Interviewer: The site on this target, a YiiD C-terminal domain-containing protein from Actinomycetota, mixes greasy side chains with charged ones. How does a small binder cover the former while accommodating the latter?

The target sequence: MENMPTQVPMVGTLNIEYLELNADHALLRMPDQPEYHNHIGGIHAGAMFTLAETASGAIVLAEFGDKFDRVVPLAVQATIRYLKVAMGPLTAEATMNATVDEVLADLESGTRPEFTVDVAIRDESGTQTGAMTIIWTLKRLKK

The starting 68-residue minibinder: MKRIKDMTDEELEEAIVNKYPDIYVVYKKAKKKGNLKVVYYILKKYLHFTEEEAEKMVRVMEEYDKRQ

This is the structural model for those sequences.
């Protein structure tokens, strides 16, 4: 519960839009907004983190959300690298590194699965400005 | 942004496509299984929708889905 992304208000505040969403892949966009610039004109690191985390959470919700009345998704760890000063609109491309079937098989066997989502943050030129790796788990709710 | 309760059906449909497509995916999976309870659970528990907002969202998703 506490680690579940509840960033719906943050998504609205940052004007994040979905460009693509499918089984193991999400592509999201955050427009350039002066309110989220740091003092050198680049995009604030916190906004980049939120964009990446939202892209990761979108995959988790889309793939496993039909089970959320019986399991809770929890972010275990997130590591982000800020590779270059980020200018202008950004995209975040999230990819799940395990197959959905593997994760579901672990869950159905009674195992508490862990899986990784990688996120690449890019500017309009295609230059990667950041990278996140986030580990998720699915914890069974007690009946 | 505009609250769900204040949106027209057209505005909410646009939001479903652009801001909530992950929830729409969950809706389709839940509908295929014949039980939408988990969709209401997500909307109220994780997204903090009121009952009325959740009902509106599900109705608009259903109408959108019928045209697909």
């Amino acid at each position: 519960m506490e680690n579940m992304p509840t960033q719906v208000p943050m998504v609205g505040t940052l004007n994040i839009e979905y460009l693509e969403l499918n089984a193991d892949h999400a592509l999201l966009r955050m427009p350039d907004q002066p309110e989220y610039h740091n003092h050198i004109g680049g995009i604030h690191a916190g906004a980049m983190f939120t964009l990446a985390e939202t892209a990761s959470g979108a995959i988790v919700l889309a793939e496993f959300g039909d089970k959320f009345d019986r399991v809770v998704p929890l972010a275990v760890q997130a590591t982000i690298r800020y590779l270059k000063v980020a200018m202008g609109p950004l995209t975040a491309e999230a990819t799940m590194n395990a197959t959905v079937d593997e994760v579901l098989a672990d869950l159905e066997s009674g195992t508490r699965p862990e899986f990784t989502v990688d996120v690449a943050i890019r500017d309009e030129s295609g230059t990667q400005t950041g990278a996140m790796t986030i580990i998720w788990t699915l914890k069974r709710l007690k009946k | 942004m505009k609250r769900i309760k204040d949106m027209t059906d057209e505005e909410l449909e646009e939001a479903i496509v652009n801001k909530y497509p992950d929830i729409y995916v969950v809706y389709k999976k839940a509908k295929k299984k014949g039980n939408l309870k988990v969709v209401y659970y997500i909307l109220k528990k994780y997204l903090h929708f009121t009952e009325e907002e959740a009902e509106k969202m599900v109705r608009v998703m259903e109408e959108y889905d019928k045209r697909q």

Designer: It begins with two helices. The first runs past the target's Tyr18, Leu61 and Ala62 toward Glu63 and Asp66, and the second covers the target's Phe68. Every structure and outcome here comes from computation, not measurement.

Interviewer: Would Ile42Leu + Tyr46Ile strengthen the binder's grip?

Designer: No, the predicted grip is far weaker. In the second helix, Ile42 rests against the target's Leu61, Gly65 and Phe68, and Tyr46 against Phe68. The candidate has no reliable placement. Shape may matter as much as greasiness, but I cannot separate the two changes.

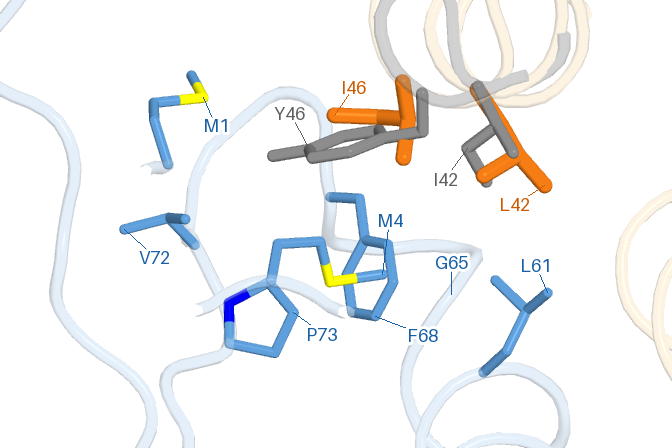
Ile42Leu + Tyr46Ile overlaid on the earlier pose near target Leu61, Gly65 and Phe68, with old side chains gray, new ones orange and target residues blue. These views use one predicted model apiece and draw its polar contacts as dashes; the text counts only contacts that most of the models share.

Interviewer: Does the Lys19Gln candidate lose affinity?

Designer: No, predicted affinity is preserved. Lys19, in the first helix, only grazes target residues Asn15 through Tyr18, and glutamine grazes just Tyr18, so little seems at stake. We keep the starting design.

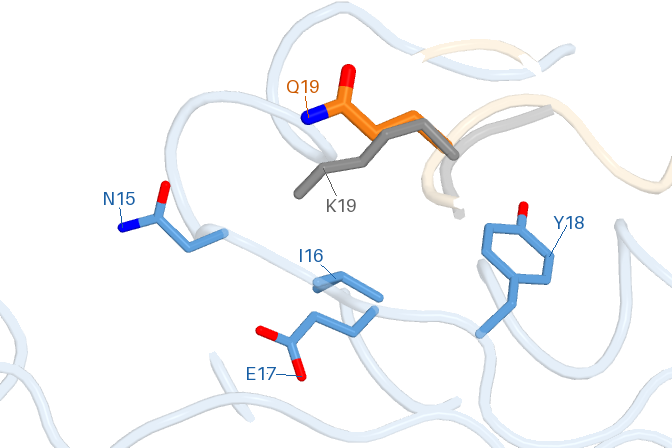
Lys19Gln beside target Asn15, Ile16, Glu17 and Tyr18.

Interviewer: Is it true that Lys45Arg + Tyr46Leu would leave binding unaffected?

Designer: No, modelled binding drops sharply. Neither residue at binder position 45 makes a lasting contact. The binder sits differently, with Leu46 meeting the target's Gly57, Pro73 and Trp136 instead of Phe68. Losing the aromatic ring is a plausible cause, though neither change is isolated.

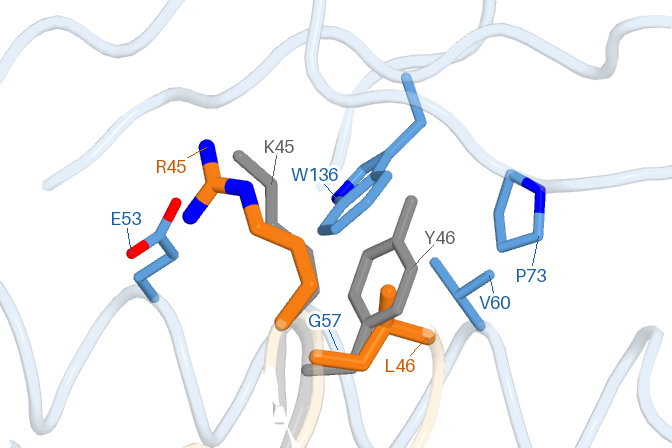
Lys45Arg + Tyr46Leu, with the old binder overlaid on the new pose, near target Gly57, Pro73 and Trp136.

Interviewer: Would Asn18Asp tighten the hold?

Designer: No, the predicted hold is much weaker. The binder's Asn18, in the first helix, makes a backbone-to-backbone hydrogen bond with the target's Tyr18, and the candidate finds no dependable pose. Aspartate keeps the same backbone, so I suspect its charge, perhaps repelled by the target's Glu17.

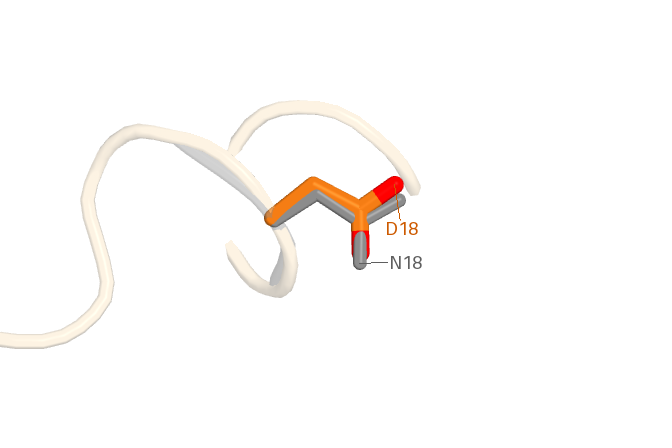
Asn18Asp overlaid on the earlier pose, with no target residue near enough to draw.

Interviewer: Does Asp22Ala cost affinity?

Designer: No, it gains predicted affinity. Asp22, in the first helix, hydrogen-bonds to the target's Tyr18 while lying against Leu61 and Ala62. Alanine gives up the bond but keeps those two nonpolar contacts. Stripping water from a carboxylate there probably costs more than the bond repays. This becomes the best design so far.

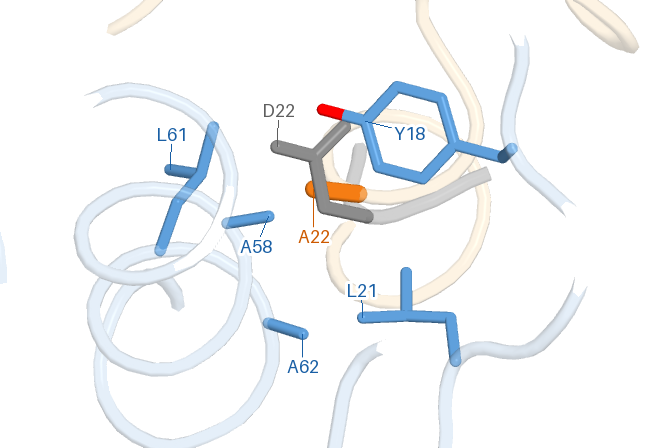
Asp22Ala among target Tyr18, Leu61 and Ala62.

Interviewer: With Ala22 in place, would Val38Thr leave binding untouched?

Designer: No, computed binding falls. Val38, in the second helix, nestles against the target's Asp66, Phe68 and Asp69. Threonine, similar in size, adds a hydrogen bond to the target's Gly65 backbone but loses Phe68. The hydroxyl seems a poor trade for a methyl group.

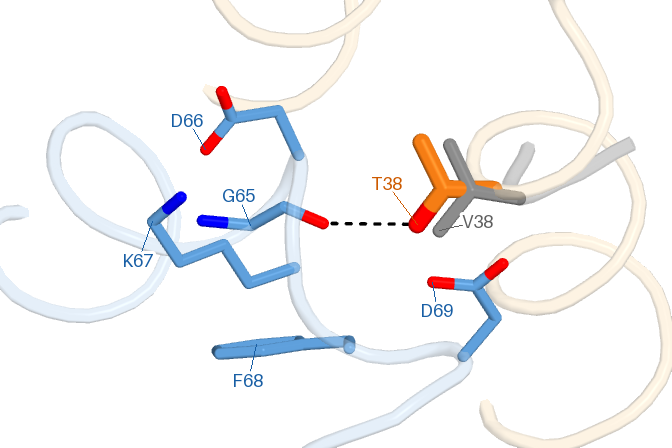
Val38Thr beside target Gly65, Asp66, Phe68 and Asp69.

Interviewer: Would Lys29Arg strengthen the grip?

Designer: No, it weakens the predicted grip. From the first helix, Lys29 hydrogen-bonds to the backbone of the target's Ala62 and Glu63, forms a salt bridge with Glu63 and touches Asp66. Arginine does all the same things, so the contacts don't explain the loss.

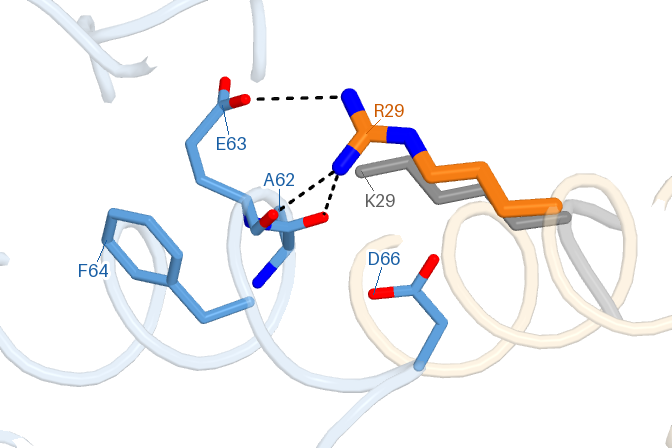
Lys29Arg facing target Ala62, Glu63 and Asp66.

Interviewer: Does the Ala22Leu candidate lose affinity?

Designer: Yes, predicted affinity declines. Leucine keeps the target's Leu61 and trades Ala62 for Leu21 and Ala58, but the binder shifts. Although some new contacts form, its Ile23 and Ile42 leave the target's Leu61, and Lys29 loses its bond to Ala62. The extra bulk seems to dislodge its neighbors.

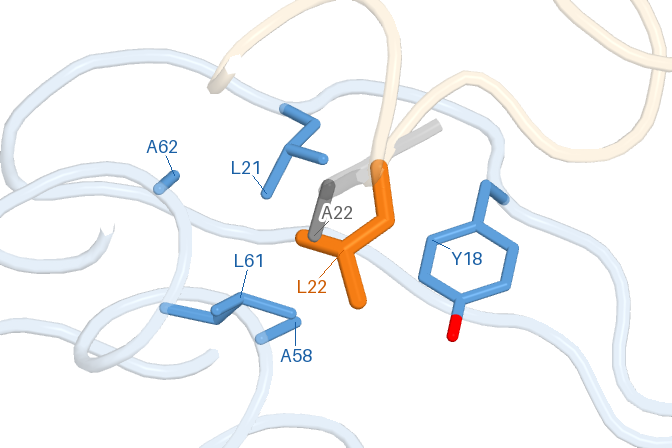
Ala22Leu among target Leu21, Ala58, Leu61 and Ala62.

Interviewer: Is binding indifferent to Val38His?

Designer: No, modelled binding falls steeply. Valine's fit against the target's Asp66, Phe68 and Asp69 gives way to no trustworthy arrangement at all. Histidine is both larger and more polar, so together with threonine it suggests a preference for something compact and nonpolar.

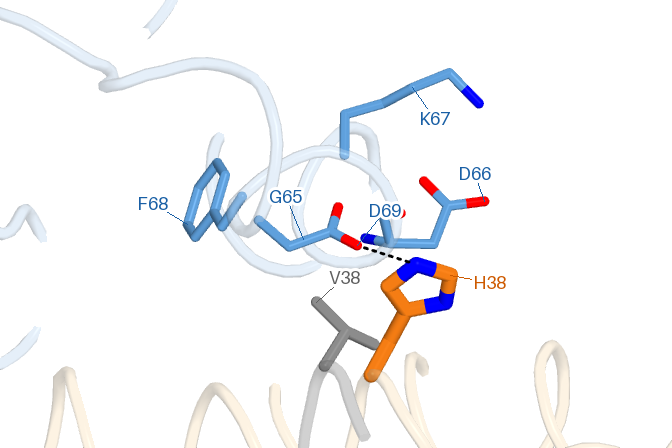
Val38His beside target Asp66, Phe68 and Asp69.

Interviewer: Would Ile23Val + Lys29Met improve the hold?

Designer: No, the predicted hold is far poorer, and the binder's placement becomes uncertain. Valine shortens a first-helix side chain that touches the target's Leu61, while methionine cannot make lysine's salt bridge or hydrogen bonds around Glu63. Either could be responsible.

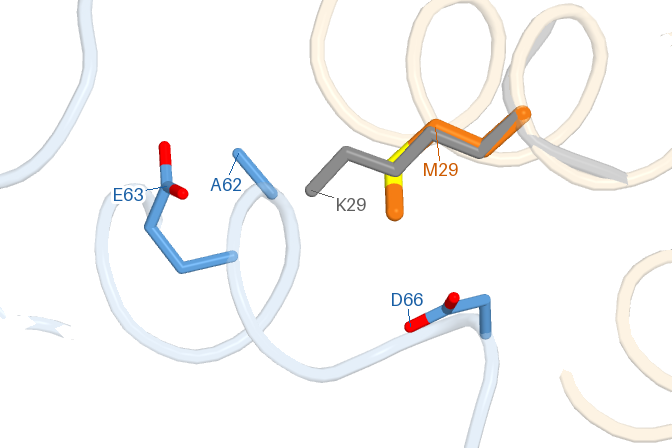
The Lys29Met change of this pair, overlaid on the earlier pose near target Ala62, Glu63 and Asp66.

Interviewer: Does Lys29Tyr give up affinity?

Designer: Yes, a great deal of predicted affinity, with no convincing pose. Tyrosine puts a neutral ring where lysine's amine meets the target's Glu63 and backbone oxygens. Since arginine also falls short, I infer that both lysine's charge and its slender shape matter.

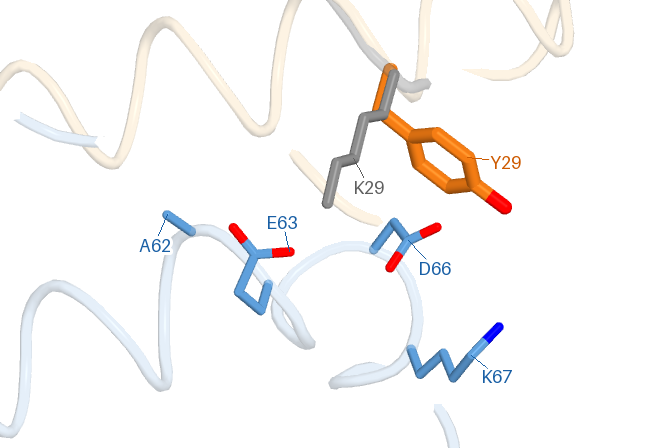
Lys29Tyr overlaid on the earlier pose near target Ala62, Glu63 and Asp66.

Interviewer: Is it true that Val26Phe would make no difference?

Designer: No, computed binding drops heavily. Val26, in the first helix, sits against the target's Leu61 and Gly65. Glycine lets a helix approach closely, probably leaving no room for a phenyl ring, and the candidate has no settled position.

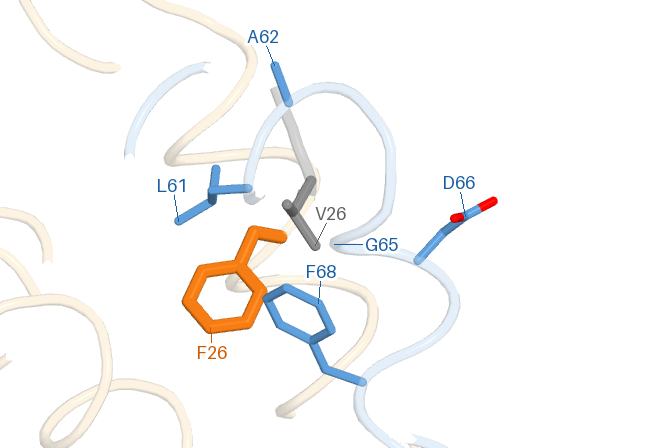
Val26Phe near target Leu61, Gly65 and Phe68.

Interviewer: Would Asn18Gln + Ala22Gly strengthen binding?

Designer: No, predicted binding is much weaker, with no credible pose. In the best design so far, Asn18 only brushes the target's Glu17 and Tyr18, while Ala22 touches Leu61 and Ala62. Glycine removes that methyl group and tends to loosen helices, but glutamine may share the blame.

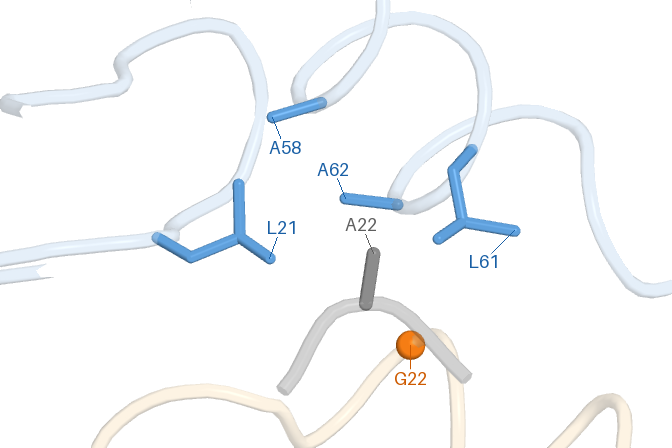
The Ala22Gly change of this pair, near target Ala58, Leu61 and Ala62.

Interviewer: Does the Asn18Arg + Leu47Phe candidate lose affinity?

Designer: No, its predicted affinity rises. Where asparagine made glancing contact, Arg18 forms a salt bridge with the target's Glu17 and restores the backbone bond to Tyr18. The binder's Lys19 also settles against Glu17. In the second helix, Phe47 reaches the target's Leu61, whereas leucine had no stable contact. Opposite charges and added nonpolar cover could both help, so neither change gets sole credit. Both join Ala22 in the best design so far.

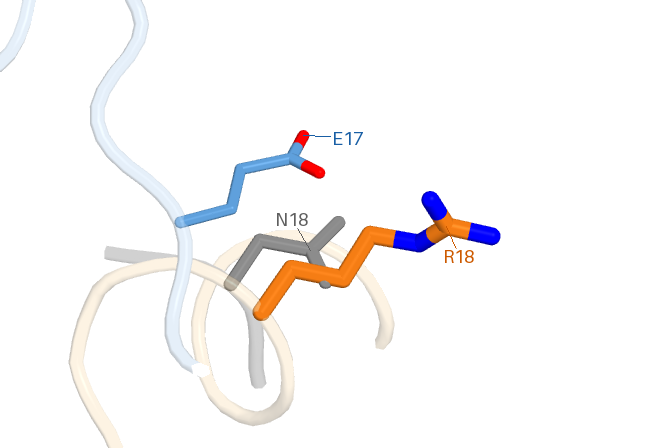
The Asn18Arg change of this pair, beside target Glu17.

Interviewer: Would Pro21Leu leave binding unaffected?

Designer: No, modelled binding rises. Like proline, leucine at this first-helix position touches the target's Tyr18 and Leu21, but the binder's Ala22 now also reaches the target's Tyr18 and Ala58. Leucine offers more nonpolar surface and frees the backbone from proline's constraint, which may seat the helix better. We carry it forward.

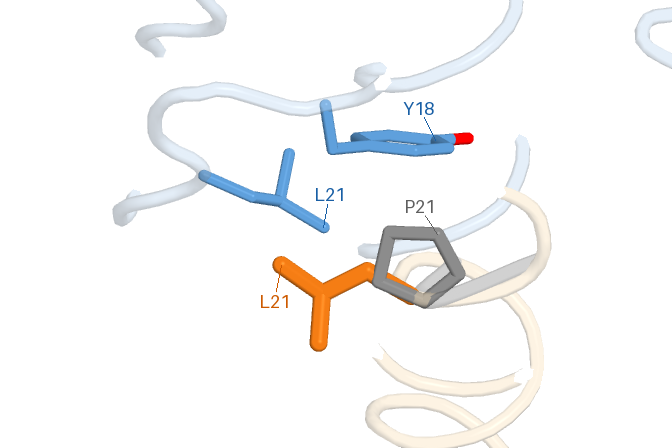
Binder Pro21Leu against target Tyr18 and Leu21.

Interviewer: Would Ile42Glu strengthen the grip?

Designer: No, it weakens the predicted grip. Glutamate keeps isoleucine's contacts with the target's Gly65 and Phe68 but loses Leu61. It also brings a charge into nonpolar surroundings, which is probably costly.

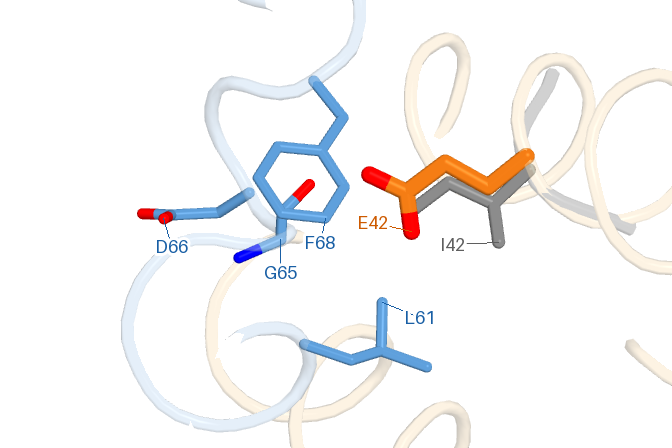
Ile42Glu among target Leu61, Gly65 and Phe68.

Interviewer: Which design comes out best overall?

Designer: The one carrying Asn18Arg + Pro21Leu + Ala22 in place of Asp22, along with Leu47Phe. Its predicted binding is far better than the starting design's, and its interface is modelled with confidence.

Its sequence: MKRIKDMTDEELEEAIVRKYLAIYVVYKKAKKKGNLKVVYYILKKYFHFTEEEAEKMVRVMEEYDKRQ

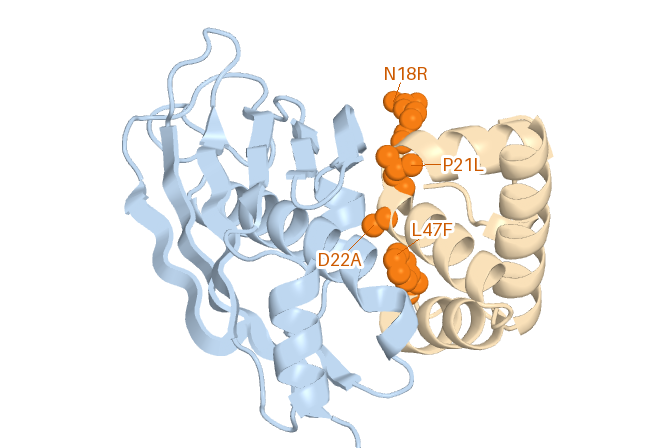
The final complex, with the target pale blue, the binder pale orange and side chains differing from the start as orange spheres.

Interviewer: What does this target want from a binder?

Designer: The predictions favor a closely fitted nonpolar middle with positive charges at either end. Binder position 21 suits leucine against the target's Tyr18 and Leu21. Small side chains, Ala22 and Val26, suit the stretch around the target's Leu61, Ala62 and Gly65. In the second helix, compact Val38 and nonpolar Ile42 are preferred, with Tyr41 and Tyr46 covering the target's Phe68.

At one end, the binder's Lys29 pairs with the target's Glu63, and its Lys33 with Asp66. At the other, Arg18 pairs with the target's Glu17, though it is favored only jointly with Phe47 against Leu61.

The predictions disfavor acids at binder positions 18, 22 and 42, bulk at 22 and 26, polar replacements at 38, and even the conservative swap of Lys29 for arginine.